# Designing a nanobody against ferredoxin

Target, ferredoxin: MALVIQNQCIDIKDGICTTSCPVDCIYEGERMYYIHPTECIECGMCESICPVDAIRYDDELDAENAVFAQINREVFEDENGEIVEPGGWRKDDPPVPDHPKLADYARREPADQES

Starting nanobody, numbered sequentially rather than by an antibody scheme: QVQLVESGGGLVQPGGSLRLSCAASRSLKHILSVGWYRQAPGKERESVASHFGYRPPTYADSVKGRFTISRDNAKNTVYLQMNSLKPEDTAVYYCTTFDLYEFEYSWGQGTQVTVSS

The two are predicted to dock like this:
């Protein structure tokens, strides 16, 4: 069981959640952040501080966003589906490759995101 | 850091085919992503094809149906099969990988593909 970042983060990437994570399990991608499913300790801090309410427990996702549990997990799975634990995200790390399903989401402009 | 070496580029007529190879200096196990990018003179580098984890490959719209990415982990090699080549496919093609353990990207030196009559 872990916290999951959903579509509200795509192209917004506020990033305050990374400052709250005691194990640094929130990794930056190009278009969104991702929570590592086995490094996460389920403290819930990231959920409470996200200004766009993008974060939920994996068992609290509604049906249209259930795919985000898969999206958050699969950026940490190798070609055999094995979880790899990088050991925590650092601010100067390169972005992890975005999950290919993000192509289903149209790019947002910053002005569109204010509403 | 893995070293990547591309080969197989060259001059080909429109409608022709080429197969690019990208040999890795070590095992490609635990690599999240492999991909091919290209850059034409005066243009920005663009993604051509990628293979993400265990998911099916994805392609830029401009190459769908003509290009196929594959990998042979026993040989530590990534391929790009390019069919029905067009002059607009002329570019330097780069291979790239992302390693989850090292948490870094690697890029090859590039190989030139020229499609011209």
């Amino acid at each position: 069981m872990a916290l999951v970042i959903q579509n509200q983060c795509i192209d917004i990437k506020d990033g305050i959640c990374t400052t709250s994570c005691p194990v640094d399990c929130i990794y930056e991608g190009e278009r969104m952040y991702y929570i590592h499913p086995t490094e996460c300790i389920e403290c819930g801090m990231c959920e409470s501080i996200c200004p766009v309410d993008a974060i939920r427990y994996d068992d609290e996702l509604d049906a249209e966003n259930a795919v985000f549990a898969q999206i958050n997990r699969e950026v940490f799975e190798d070609e055999n589906g094995e979880i790899v634990e990088p050991g925590g995200w650092r601010k100067d790390d390169p972005p992890v490759p975005d999950h290919p399903k993000l192509a289903d989401y149209a790019r947002r402009e910053p002005a569109d995101q204010e509403s | 850091q893995v070293q990547l070496v591309e080969s197989g580029g060259g001059l080909v007529q429109p409608g022709g085919s080429l197969r690019l190879s990208c040999a890795a200096s070590r095992s490609l196990k635990h690599i999240l992503s492999v991909g091919w990018y290209r850059q034409a003179p005066g243009k920005e580098r663009e993604s051509v094809a990628s293979h993400f984890g265990y998911r099916p490959p994805t392609y830029a719209d401009s190459v769908k149906g003509r290009f196929t990415i594959s990998r042979d982990n026993a040989k530590n090699t990534v391929y790009l099969q390019m069919n029905s080549l067009k002059p607009e496919d002329t570019a330097v093609y780069y291979c790239t990988t992302f390693d989850l353990y090292e948490f870094e990207y690697s890029w090859g030196q590039g190989t030139q593909v020229t499609v011209s009559s």

All structures and binding outcomes here are computed predictions, and none comes from an assay.

## CDR2 and the Glu74 helix

Round 1. Binder Ile31 grazes target Asp78 and Glu79, Phe52 lies against Glu74, Val75, Pro97, His99 and Pro100, and Tyr54 hydrogen-bonds to Glu74 and Glu77. True or false: relative to the starting baseline, I31E+F52L+Y54P would favor binding?

Result: False; it is predicted to disfavor binding. Leu52 keeps only target His99 and Pro100, while Pro54 trades the hydrogen bonds for contact with Glu79. Lost aromatic coverage may be responsible.

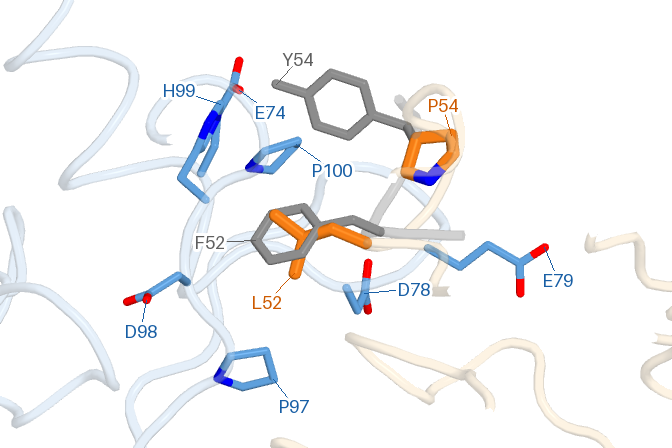
F52L+Y54P near target Glu74, Glu79 and His99, with old side chains gray, new ones orange and target residues blue. Throughout, dashed lines are the polar contacts of just the one model drawn; the text follows the consensus of the predictions, so the two can differ.

## The loops around Pro97 and Val84

Round 2. In CDR3, Phe98 covers target Val96 and Pro97, Leu100 meets Phe76, Glu77 and Val84, and Tyr101 brushes Val84. Hypothetically, would F98Y+L100R+Y101N make binding worse or better?

Result: Far worse in prediction, with no reliable pose. Arginine may fit poorly into leucine's largely nonpolar site.

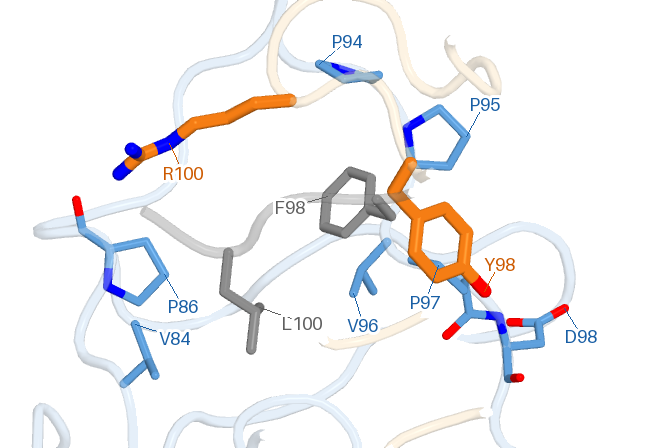
L100R+F98Y overlaid on the baseline pose, near target Val84, Val96 and Pro97.

Round 3. Binder Gly53 skims target Glu77 through Glu79, Phe98 and Tyr105 share Pro97, and Tyr105 also touches Pro94 and hydrogen-bonds to Pro95's backbone. Is G53K+F98Y+Y105M likely to hurt the interaction?

Result: Yes, it likely hurts badly, leaving the binder's placement uncertain. Methionine lacks tyrosine's ring and hydroxyl, which may contribute.

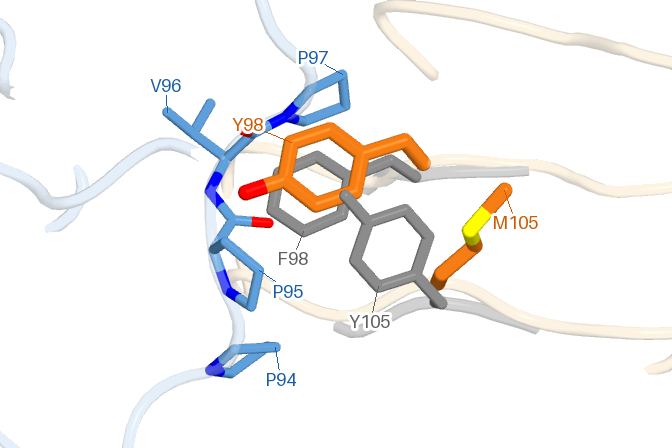
F98Y+Y105M overlaid on the baseline pose, along target Pro94 through Pro97.

Round 4. Leu32 in CDR1 contacts target Val75 and Pro97. In CDR3, Phe103 rests on target Tyr27, Pro86, Asp93 and Pro94, and Tyr105 on Pro94 and Pro97. Can L32F+F103W+Y105L be regarded as beneficial?

Result: No, it is predicted to be highly detrimental, and no dependable pose emerges. Larger rings may crowd the interface while leucine forfeits tyrosine's hydrogen bond.

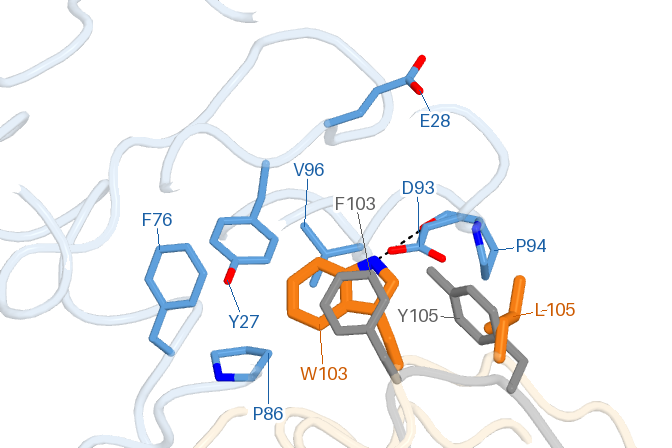
F103W+Y105L near target Tyr27, Pro86 and Pro94.

Round 5. Binder Leu32, Phe52 and Phe98 converge on target Pro97. True or false: L32I+F52Y+F98L would favor binding?

Result: False; predicted binding is much poorer and the pose unresolved. Each substitution is conservative, suggesting that shape matters here as well as hydrophobicity.

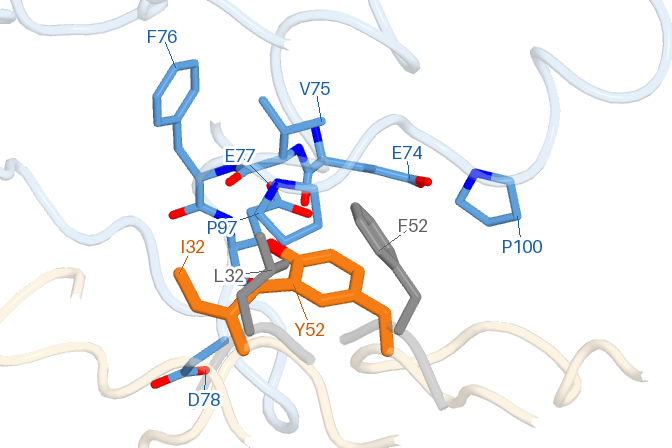
F52Y+L32I overlaid on the baseline pose, near target Val75 and Pro97.

Round 6. Besides sharing target Pro97, binder Phe52 reaches the helix at Val75 and Phe98 the loop at Val96. Would F52Y+F98W make binding worse or better?

Result: Much worse, as modelled, with no trustworthy placement. Tryptophan may be too bulky, though its effect is not isolated.

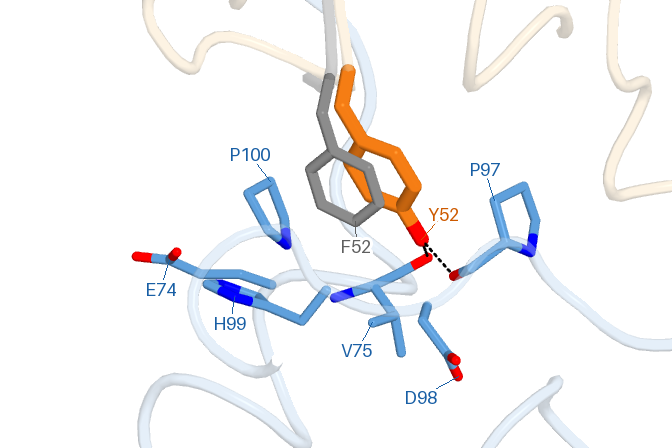
F52Y near target Val75, Pro97 and His99.

Round 7. Binder Ser33 just reaches target Pro97, Leu100 sits against Phe76, Glu77 and Val84, and Phe103 against Tyr27 and Pro86. Could you say whether S33T+L100E+F103L is likely to hurt?

Result: Yes, severe harm is predicted, and the pose is uncertain. Glutamate beside target Glu77 plausibly brings repulsion.

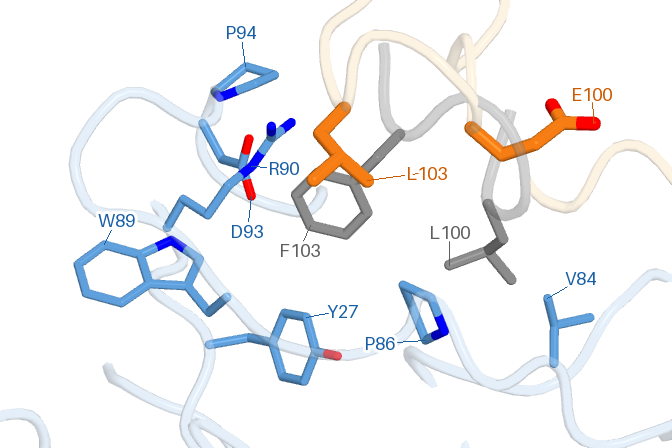
L100E+F103L overlaid on the baseline pose, near target Tyr27, Val84 and Pro86.

Round 8. Binder Gly53 lightly contacts the target's acidic Glu77 through Glu79, while Phe103 touches Asp93, Tyr27 and nearby prolines. Can G53R+F103K be considered beneficial?

Result: No, it is computed to be very damaging, without a convincing pose. Nearby acids apparently cannot compensate for crowding at the glycine site or loss of the aromatic ring.

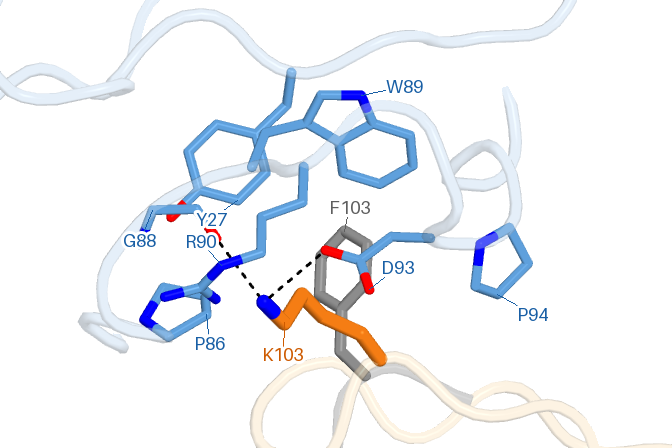
F103K near target Tyr27, Pro86 and Asp93.

## Around Glu74 and His99

Round 9. Binder Leu32 touches target Val75 and Pro97, Arg55 forms a salt bridge with Glu74, and Tyr101 grazes Val84. True or false: L32F+R55S+Y101A would favor binding?

Result: False; it is expected to disfavor binding strongly, and no clear pose emerges. Added bulk at binder position 32 and loss of the salt bridge are both possible causes.

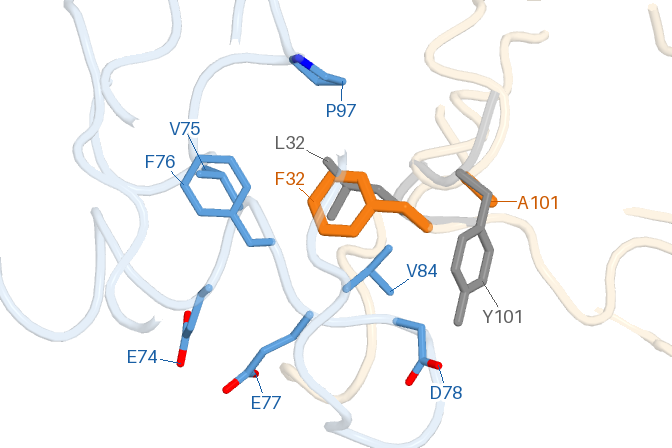
L32F+Y101A near target Val75, Val84 and Pro97.

Round 10. The baseline is still the starting design. Binder Phe52 spans target Glu74, Val75 and the Pro97 region, while Arg55 pairs with Glu74 and touches His99, close to positively charged Lys101. Would F52Y+R55H make binding worse or better?

Result: Better in prediction, and this becomes the baseline. Tyr52 leaves target Glu74, gains Asp98 and hydrogen-bonds to Pro97's backbone. His55 hydrogen-bonds to target Glu74 and meets Pro100, although binder Phe103 loses Pro94. The new backbone bond or reduced repulsion from target Lys101 may help. Tyrosine is thus tolerated here, which casts suspicion on its companions in rounds 5 and 6.

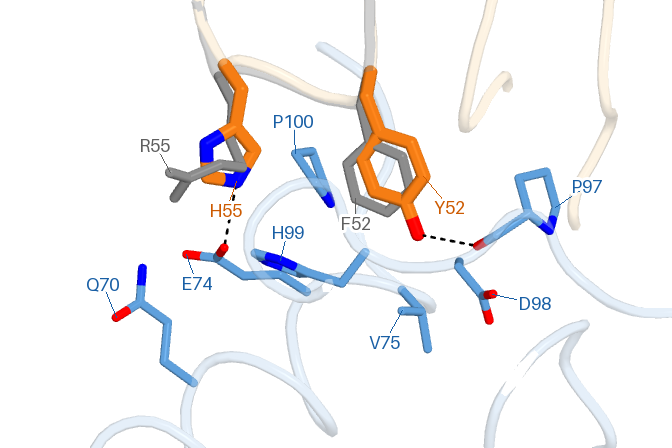
F52Y+R55H near target Glu74, Pro97 and Pro100.

## CDR3 and its nonpolar partners

Round 11. Binder Tyr101 now rests on target Val84, Phe103 meets Tyr27, Pro86 and Asp93, and Glu104 skims Pro94. Is Y101W+F103I+E104D likely to hurt the interaction?

Result: Yes, it likely does. Trp101 keeps target Val84, Ile103 keeps phenylalanine's partners and adds Pro94, and Asp104 stays peripheral. These contacts do not explain the decline.

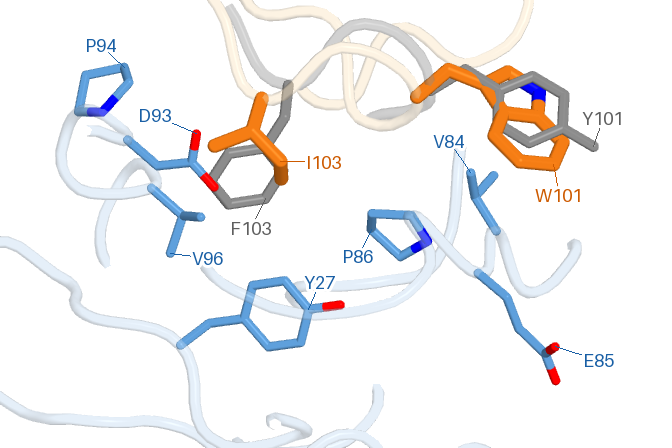
F103I+Y101W near target Tyr27, Val84 and Pro86.

Round 12. Binder Phe98 covers target Val96 and Pro97, and Leu100 contacts Phe76, Glu77 and Val84. Can F98D+L100Y be regarded as beneficial?

Result: No, predicted binding drops sharply, with no reliable pose. Burying aspartate against nonpolar residues is probably costly, and tyrosine may overfill leucine's site.

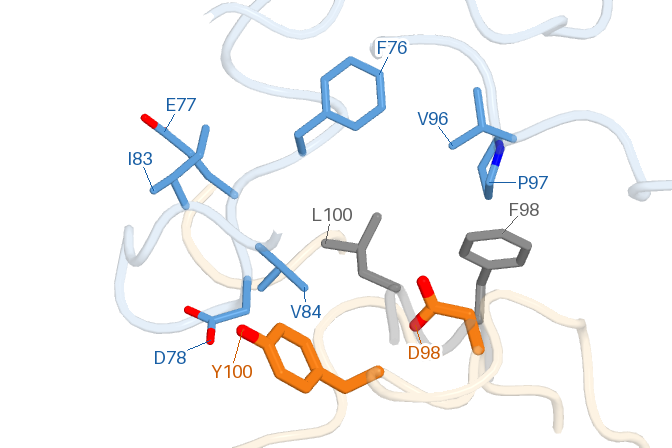
L100Y+F98D overlaid on the baseline pose, near target Phe76, Val84 and Pro97.

Round 13. Binder Leu100 and Tyr101 share target Val84, with the leucine also reaching Phe76 and Glu77. True or false: L100V+Y101H would favor binding?

Result: False; it is modelled to disfavor binding. Val100 exchanges target Glu77 for Asp78, to which His101 hydrogen-bonds. Despite some added packing elsewhere, binder His30 loses target Val84 and Tyr52 loses its bond to Pro97, suggesting an unfavorable shift across the interface.

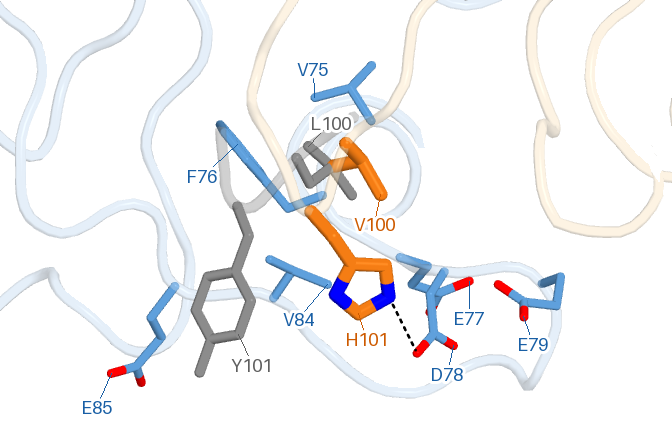
L100V+Y101H near target Phe76, Asp78 and Val84.

Round 14. Binder Tyr101 lies on target Val84, and Phe103 on Tyr27, Pro86 and Asp93. Hypothetically, would Y101R+F103D make binding worse or better?

Result: Far worse by prediction, with the placement unresolved. Aspartate removes the aromatic surface and may repel target Asp93.

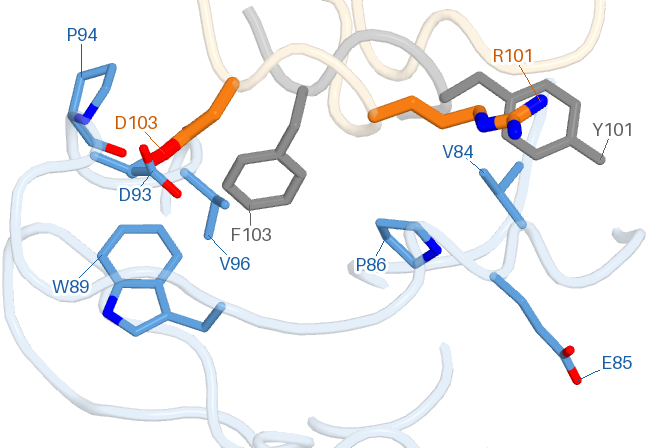
F103D+Y101R near target Val84, Pro86 and Asp93.

Round 15. Binder Ser33 brushes target Pro97, while Leu100 fits against Phe76, Glu77 and Val84. Could you say whether S33L+L100F is likely to hurt?

Result: Yes, it likely hurts greatly, and no dependable pose remains. Both side chains grow, so crowding is plausible.

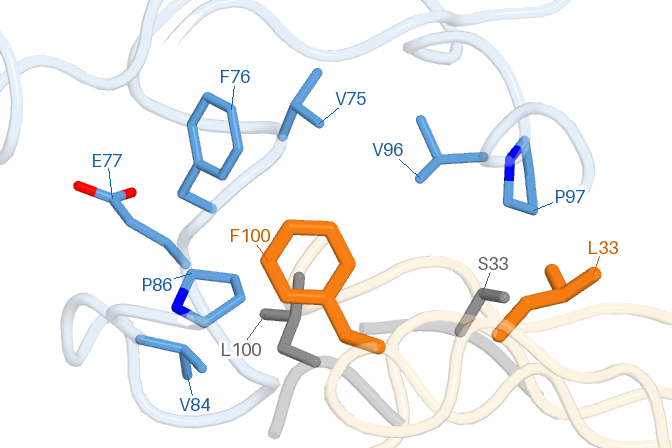
L100F+S33L near target Phe76, Val84 and Pro97.

## The Glu79 loop and the Tyr27 patch

Round 16. Binder Ile31 hydrogen-bonds through its backbone to target Glu79, Tyr52 bonds to Pro97's backbone, and Leu100 meets Phe76, Glu77 and Val84. Can I31R+Y52F+L100I be considered beneficial?

Result: No, it is predicted to be detrimental. Arg31 only grazes target Glu79, Phe52 regains Glu74 but loses the Pro97 hydrogen bond, and Ile100 trades Glu77 for Asp78. Binder His30 loses target Val84, as in round 13, so beta-branching at position 100 may disturb the fit. The lost hydrogen bonds could also matter.

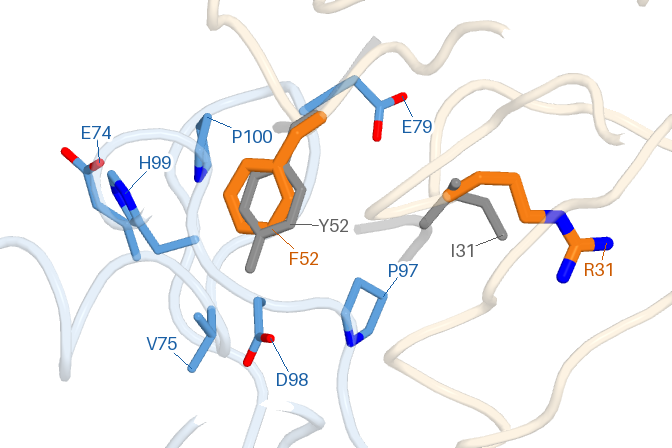
Y52F+I31R near target Glu74, Glu79 and Pro97.

Round 17. Binder Tyr52 hydrogen-bonds to target Pro97, Tyr54 bonds to Glu74 and Glu77 and touches Gly81, and Tyr101 contacts Val84. True or false: Y52F+Y54K+Y101R would favor binding?

Result: True, as predicted, and this becomes the baseline. Phe52 regains target Glu74, Lys54 lies against Asn80 and Gly81, and Arg101 skims Val84 and Pro86. Binder His55 adds packing with target Glu74, and Phe103 with Val96. Since hydrogen bonds are lost, contacts explain the gain only partly; longer-range attraction to this acidic target may contribute. Arg101's presence here also points to F103D as the likelier problem in round 14.

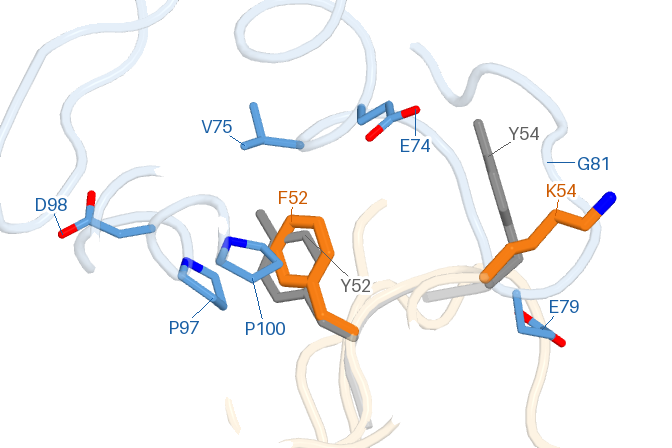
Y52F+Y54K near target Glu74, Gly81 and Pro97.

Round 18. Pro56 in CDR2 makes no lasting target contact, while binder Phe103 touches target Tyr27, Pro86, Asp93 and Val96. Would P56I+F103L make binding worse or better?

Result: Worse, as computed, so the baseline stands. Ile56 remains unengaged and Leu103 misses target Val96. Binder Asn73 gains a hydrogen bond to target Glu79, but Ile31 loses its bond to that residue's backbone and His55 leaves Pro100. A smaller side chain at 103 or a looser CDR2 without proline could be responsible.

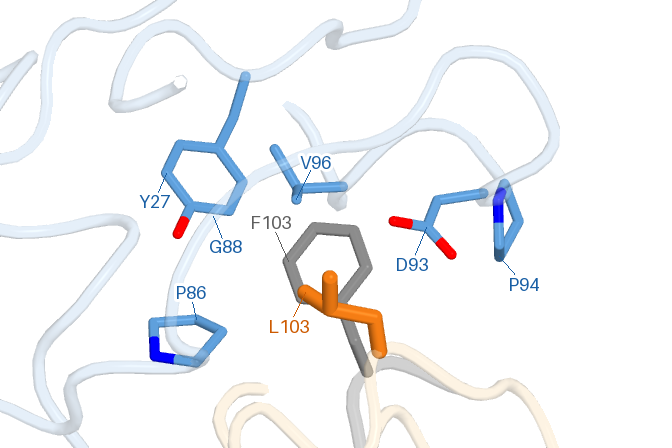
F103L near target Tyr27, Pro86 and Val96.

## The whole interface

The best design comes from round 17 and is predicted to bind far better than the start. It carries Y54K+R55H+Y101R, with position 52 back to phenylalanine.

Final sequence: QVQLVESGGGLVQPGGSLRLSCAASRSLKHILSVGWYRQAPGKERESVASHFGKHPPTYADSVKGRFTISRDNAKNTVYLQMNSLKPEDTAVYYCTTFDLREFEYSWGQGTQVTVSS

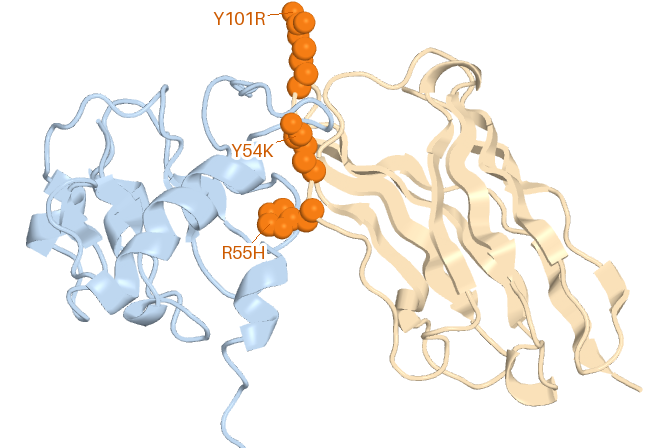
The final complex, with the target pale blue, the binder pale orange and the Y54K+R55H+Y101R side chains as orange spheres.

The predictions favor a closely fitted nonpolar core. Binder Leu32, Phe98, Tyr105 and phenylalanine or tyrosine at 52 surround target Pro97. Binder Leu100 covers target Phe76 and Val84, and Phe103 covers Tyr27 and Pro86.

Around that core, they favor polar partners for the target's acids: binder His55 for Glu74, and the Ile31 backbone and framework Arg71 for Glu79. Positive charge appears to suit binder positions 54 and 101.

Because substitutions are always tried together, individual preferences remain inferences. The predictions argue against charge at binder positions 98, 100 or 103, against enlarging Ser33 or Gly53, and against assuming that one hydrophobic side chain can stand in for another in the core.